The target was an I78 family peptidase inhibitor from Pseudomonas.

Target sequence: MTITIQPHYTDNEIVEMISDVIGLPYTDALREDVEARTLRIVRPDGPGHITTKDLRPERINLIVDDLQVIVDIKFY

Starting nanobody, numbered sequentially along the chain: QVQLVESGGGLVQPGGSLRLSCAASGITISNQILGWYRQAPGKQRELVARSLKDGSTIYADSVKGRFTISRDNDKSTVYLQMNSLKPEDTAVYYCNIITIDGETYRVRHSWGQGTQVTVSS

Structure prediction before any mutation:
């Protein structure tokens, strides 16, 4: 059994906390850093990344372009 | 309102060079994420180059070593230097600027209307 304790942050507060990642190349190390800073599940989404279609409103998606640069942050 | 206008396209022989310009108005480009895309007839638009906030650059494999993205912040202008041009580089080229609203943190993509590059075989 895994117990996850998440701080109560709104989506806008999360984007404010991690907006500095927009414009950076995606790496797994960056994903882990965002997970540590937000205490949320984080994944990349975009070209070269296979993702599930389930909806999780607290999951952070780091949207990447074809060159793996993070260009948006979405929650799904 | 942000406006982007590309120029510098034209007809060029294989092996030739062109320099594309993208004049940006309504925005300071110094801290923005810049890019060039291209779209050939019948194909999807593809990302060619990015210039990141820290000044580093990233290129699609198809253009590495031949194309160079740069910026002149004082002129609010983004450039794409294209060397060793090939017929496969024939496309409409679009510049792209990504901005983040400092109050709402919304991400916006701004696009120009494009400039035609034709590399005759």
């Amino acid at each position: 059994m895994t117990i996850t304790i998440q701080p109560h942050y709104t989506d806008n507060e999360i984007v404010e906390m991690i907006s500095d990642v927009i414009g950076l190349p995606y790496t797994d190390a960056l994903r882990e850093d965002v997970e540590a800073r937000t205490l949320r599940i984080v994944r990349p989404d975009g070209p070269g990344h296979i993702t599930t279609k389930d909806l999780r409103p607290e999951r952070i998606n780091l949207i990447v372009d074809d060159l793996q640069v993070i260009v948006d942050i979405k929650f799904y | 309102q942000v406006q982007l206008v590309e120029s510098g396209g034209g007809l060029v022989q294989p092996g030739g060079s062109l320099r594309l310009s993208c004049a940006a108005s309504g925005i300071t480009i110094s801290n923005q994420i810049l890019g060039w895309y291209r779209q050939a007839p019948g194909k999807q638009r593809e990302l060619v180059a990015r210039s990141l906030k820290d000044g580093s650059t990233i290129y699609a494999d198809s253009v590495k070593g031949r194309f160079t993205i740069s910026r002149d912040n004082d002129k609010s202008t983004v450039y794409l230097q294209m060397n060793s041009l090939k017929p496969e580089d024939t496309a409409v080229y679009y510049c792209n600027i990504i901005t983040i609203d400092g109050e709402t943190y919304r991400v916006r993509h701004s696009w120009g209307q494009g400039t035609q590059v034709t590399v005759s075989s």

Every structure and binding outcome described here was predicted by computation, and none was measured.

## Candidate 1

With Y59M/V107Y, in CDR2 and CDR3 respectively, the binder's predicted association with the target deteriorated. Neither the starting design nor this candidate could be placed reliably on the target, so contacts offered no explanation. The starting sequence remained the working design.

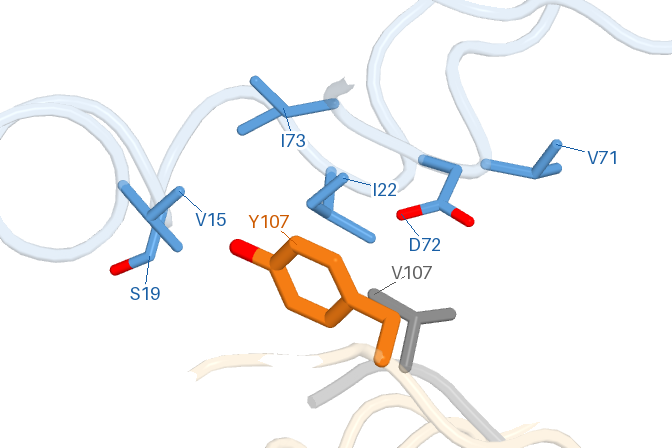
V107Y near target I22, V71 and D72, with the old side chain in gray, the new in orange and target residues in blue. Each close-up shows one of several predicted models, with close polar atoms joined by dashes; the text follows the consensus of the predictions, so the two can differ.

## Candidate 2

For the binder carrying I33L/Y105F, the modelled association was favored over the working design. A credible binding pose emerged: L33 in CDR1 lay against target G23 and V69, and F105 in CDR3 against V15 and E16 on a target helix. Leucine's different branching or the removal of tyrosine's hydroxyl may have suited these largely nonpolar patches. Both replacements were kept.

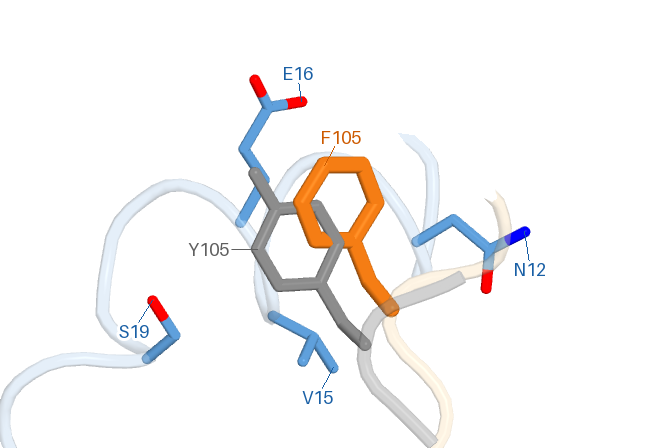
Y105F beside target N12, V15, E16 and S19.

## Candidate 3

The K53I/Y59W variant, modelled with the target, was seemingly a weaker binder and was dropped. In CDR2, K53 had hydrogen-bonded to the backbone of target I22, while Y59 only grazed target L67. The pose now became uncertain, possibly because isoleucine's side chain cannot donate a hydrogen bond, although the bulky tryptophan could have contributed.

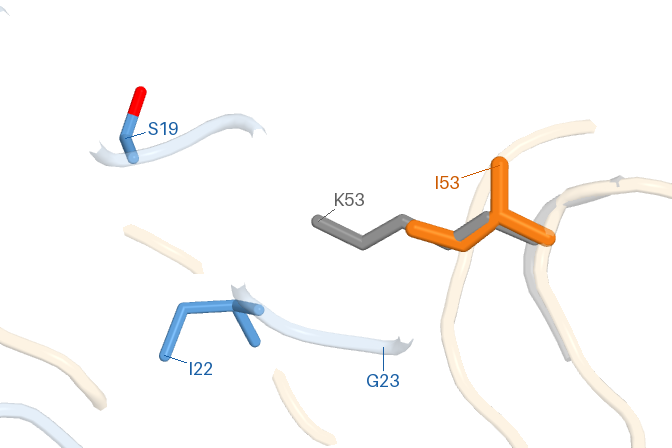
K53I beside target S19, I22 and G23.

## Candidate 4

K53N/I98H greatly weakened predicted affinity and was discarded. No dependable pose remained. Asparagine may have been too short to reach the backbone of target I22 as lysine had, and histidine put a polar ring where I98, in CDR3, had met the hydrophobic target V71.

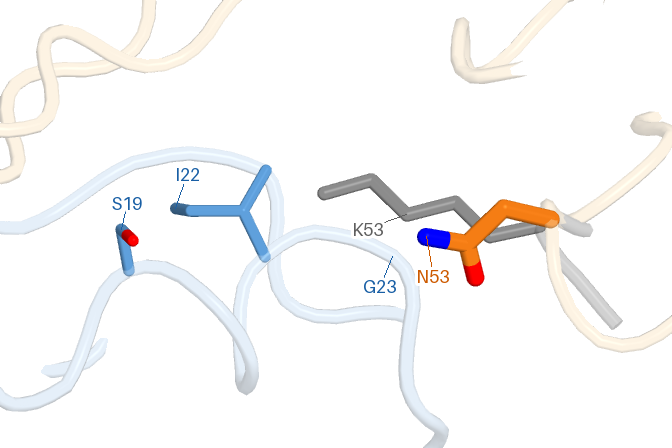
K53N, laid onto the earlier pose, near target S19, I22 and G23.

## Candidate 5

With I58A/V107P, the predicted association improved greatly, and both replacements entered the working design. A58 in CDR2 retained the contact with target L67 despite its smaller size. P107 kept valine's contact with target D72 and added I22, perhaps also stiffening CDR3.

The changes spread further. Binder L52 reached target L24, and K53 gained a hydrogen bond to the backbone of target D20. Meanwhile, binder I100 left target S19, and H109 lost its packing and hydrogen bond with target V71. The gain may have reflected this resettling as a whole.

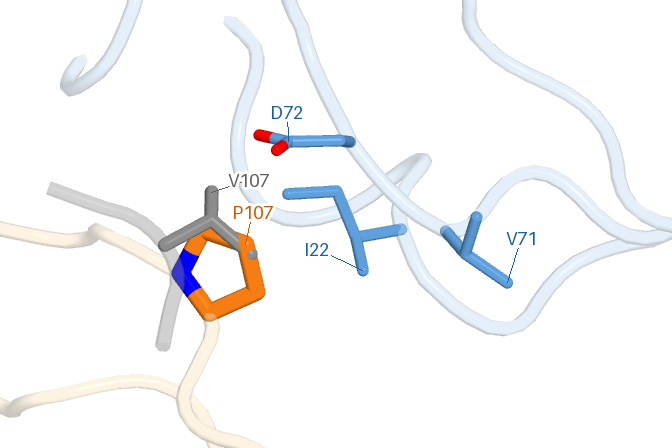
V107P beside target I22, V71 and D72.

## Candidate 6

For the binder carrying L52T/F105N, the computed association was strongly disfavored, and the working design stood. L52 in CDR2 had spanned target L24, P25 and V69; threonine missed L24. Asparagine at 105 kept target E16 but lost V15. Both replacements shrank nonpolar surfaces, a cost apparently not repaid by new contacts from binder R50, D54 and R106 to target V69, L24 and the I73 backbone, respectively.

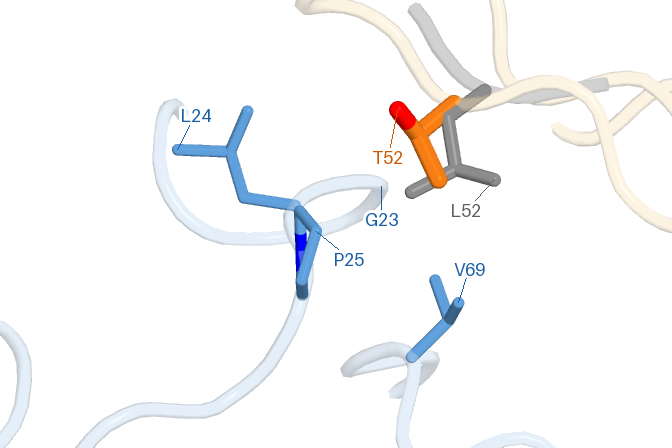
L52T beside target G23, L24, P25 and V69.

## Candidate 7

The I100V/G102S variant, altered twice in CDR3, was seemingly a stronger binder in the model and became the working design. Valine touched target I22 as isoleucine had, and neither residue at 102 engaged the target consistently. The contacts did not explain the gain.

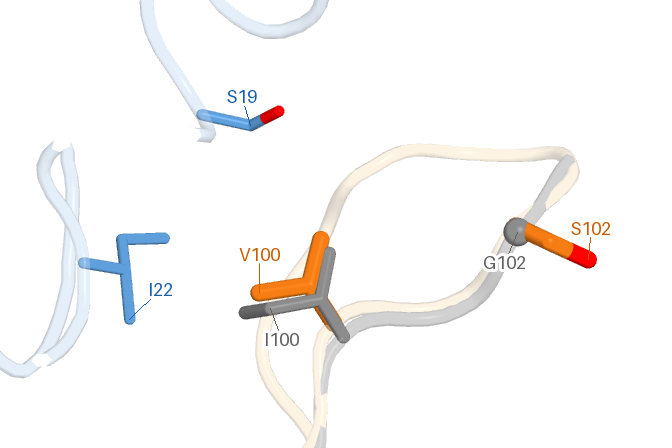
I100V and G102S, with target S19 and I22.

## Candidate 8

L33V/R106K sharply reduced predicted affinity and was not kept. The shorter valine touched target G23 but no longer V69. In CDR3, R106 had hydrogen-bonded to target N12 and leaned on V15; lysine held neither contact, suggesting that positive charge alone was insufficient. Binder K53 also lost its packing against target I22 and its backbone hydrogen bond with G23.

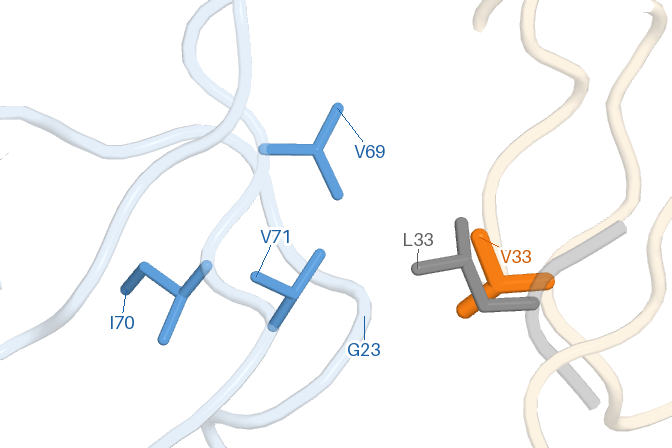
L33V near target G23, V69, I70 and V71.

## Candidate 9

With L52G/K53E, the modelled association deteriorated severely, the pose became unreliable, and the candidate was set aside. Glycine removed the side chain that had covered target L24, P25 and V69. Glutamate replaced a donor to the backbone carbonyls of target D20 and I22 with a negative charge, which those oxygens would probably repel.

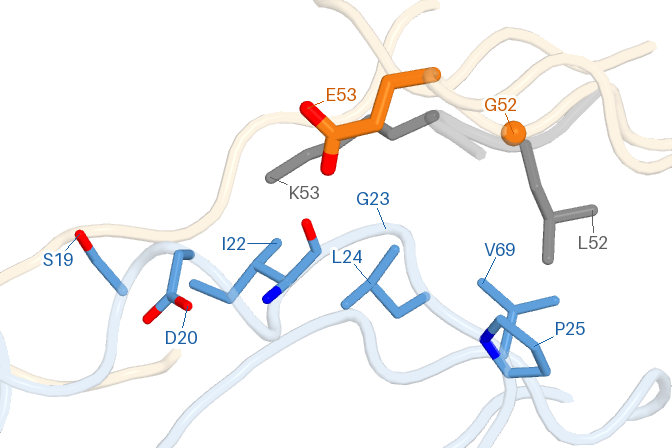
L52G and K53E, laid onto the earlier pose, near target D20, I22, L24, P25 and V69.

## Candidate 10

For the binder carrying T99A/H109E, the predicted association was favored over the working design, and both replacements were adopted. Neither CDR3 position made a persistent target contact before or after, and binder F105 lost a contact with target S19. Any benefit was presumably indirect, since the contacts did not account for it.

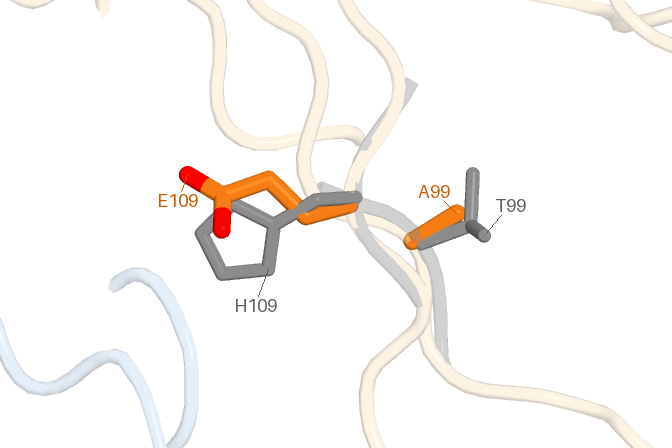
T99A and H109E, with no target residue close enough to be drawn.

## Candidate 11

The L33M/R106T variant was modelled as a much weaker binder and was dropped. Methionine preserved the contacts with target G23 and V69 and added V71. Threonine, however, lost arginine's hold on target N12 and V15, and binder L52 slipped off target L24. These losses may have outweighed methionine's extra reach.

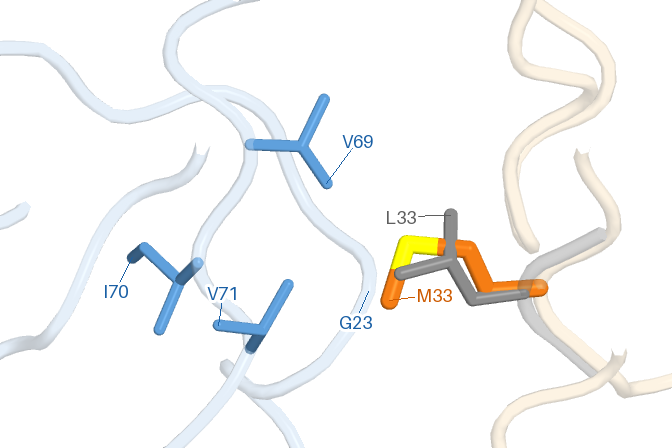
L33M near target G23, V69, I70 and V71.

## Candidate 12

L33I/I98T greatly lowered predicted affinity and was discarded. Restoring the original isoleucine at 33 traded target V69 for I22, while the smaller, polar threonine at 98 lost target V71. Binder L52 and D54 both left target L24, and K53 lost its backbone bond with target G23. A poorer fit against the target's strand may thus have loosened CDR2 as well.

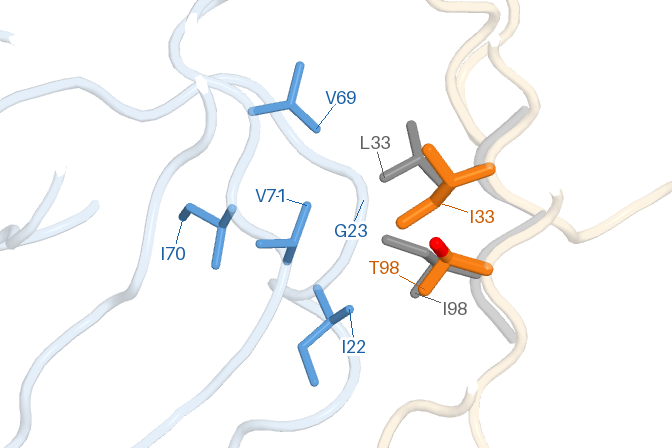
L33I and I98T near target I22, G23, V69 and V71.

## Candidate 13

With L52F/Y59R, the computed association deteriorated markedly, leaving the working design unchanged. Phenylalanine met target P25 and V69 but, like threonine earlier, missed L24. Arginine at 59 only skimmed target L67, as tyrosine had. Position 52 therefore seemed to need leucine's shape as well as its hydrophobicity.

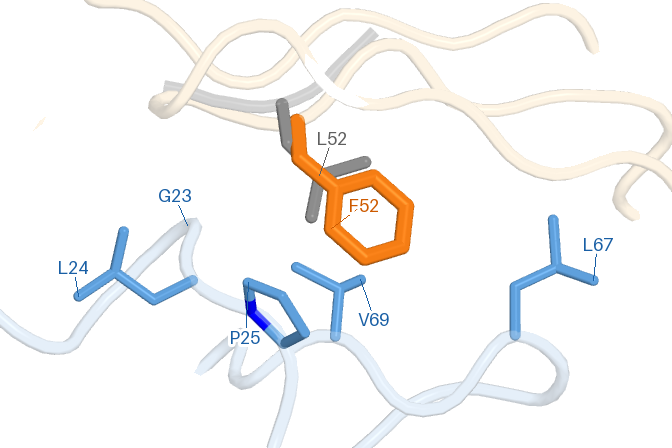
L52F near target L24, P25, L67 and V69.

## Candidate 14

For the binder carrying D54V/T104V, the predicted association was heavily disfavored, and neither replacement was kept. Valine at 54, in CDR2, touched target L24 just as aspartate had. In CDR3, valine at 104 lost threonine's marginal contact with target V15, and neighboring F105 lost V15 too. These modest changes only partly explained so large a decline.

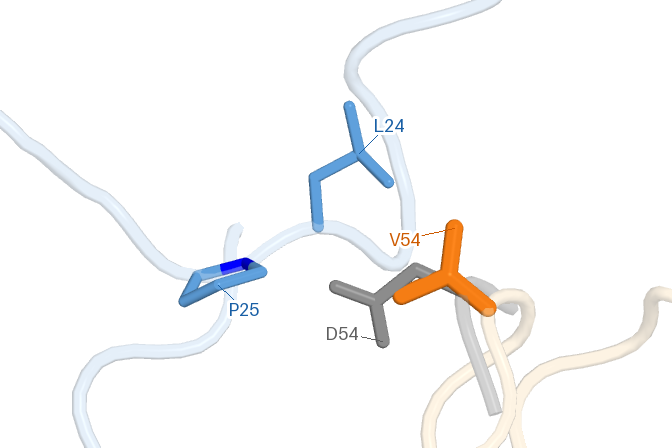
D54V beside target L24 and P25.

## Candidate 15

The L52Y/V100E variant was seemingly a far weaker binder in the model and was set aside. It adopted a different pose: tyrosine abandoned target L24, P25 and V69 for A29, E32 and D33, hydrogen-bonding to the last. Glutamate at 100 lost valine's contact with target I22. The original hydrophobic site probably accommodated the larger ring or the new charge poorly.

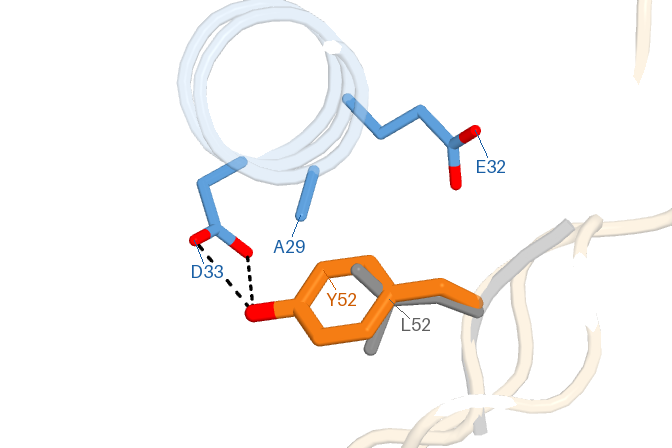
L52Y near target A29, E32 and D33, with the old binder laid onto the new pose.

## Candidate 16

K53S/Y59M greatly weakened predicted affinity and was not adopted. The model no longer settled on a trustworthy pose. K53 had hydrogen-bonded to the backbones of target D20, I22 and G23 and rested against G23 and L24, whereas Y59 scarcely met target L67. Serine's short reach was the likelier cause, though Y59M had also appeared in the unfavorable first candidate.

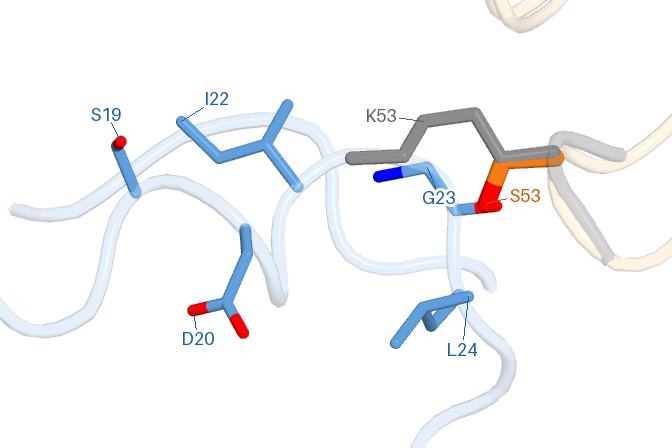
K53S, laid onto the earlier pose, near target D20, I22, G23 and L24.

## What the predictions favored

The best design was candidate 10, carrying I33L/I58A/T99A/I100V/G102S/Y105F/V107P/H109E. Its interface was modelled with confidence, and its predicted binding far surpassed that of the start.

Final sequence: QVQLVESGGGLVQPGGSLRLSCAASGITISNQLLGWYRQAPGKQRELVARSLKDGSTAYADSVKGRFTISRDNDKSTVYLQMNSLKPEDTAVYYCNIIAVDSETFRPRESWGQGTQVTVSS

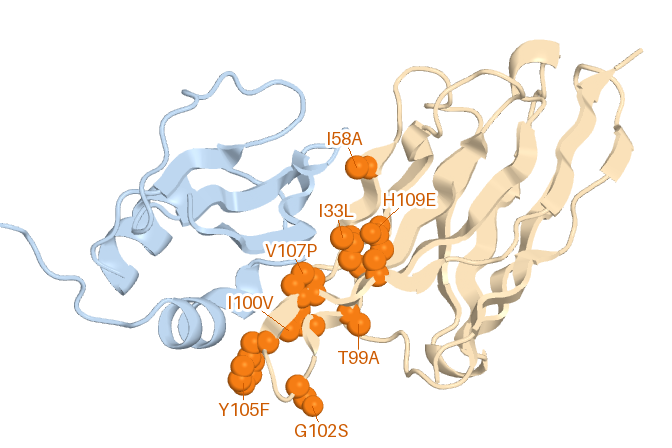
The final complex, with the target pale blue, the binder pale orange and side chains differing from the start as orange spheres.

Because replacements came in pairs, each positional preference remained an inference. The predictions favored aliphatic side chains over the target's I22–P25 loop and nearby strand: binder L33 against target G23 and V69, L52 across L24, P25 and V69, I98 against V71, and V100 and P107 against I22. Binder K53 supplied a long hydrogen-bond donor for the loop's backbone.

On the target helix, they favored the nonpolar ring of binder F105 against V15 and E16, with R106 reaching N12 and V15. At the other edge, a small A58 sufficed against target L67, alongside framework L47 and the salt bridge from binder R50 to target D65; positions 47 and 50 were never varied.

The predictions argued against replacing binder K53 or R106, changing leucine's size or branching at 33 or 52, and introducing polar or charged side chains at 98, 100 or 105.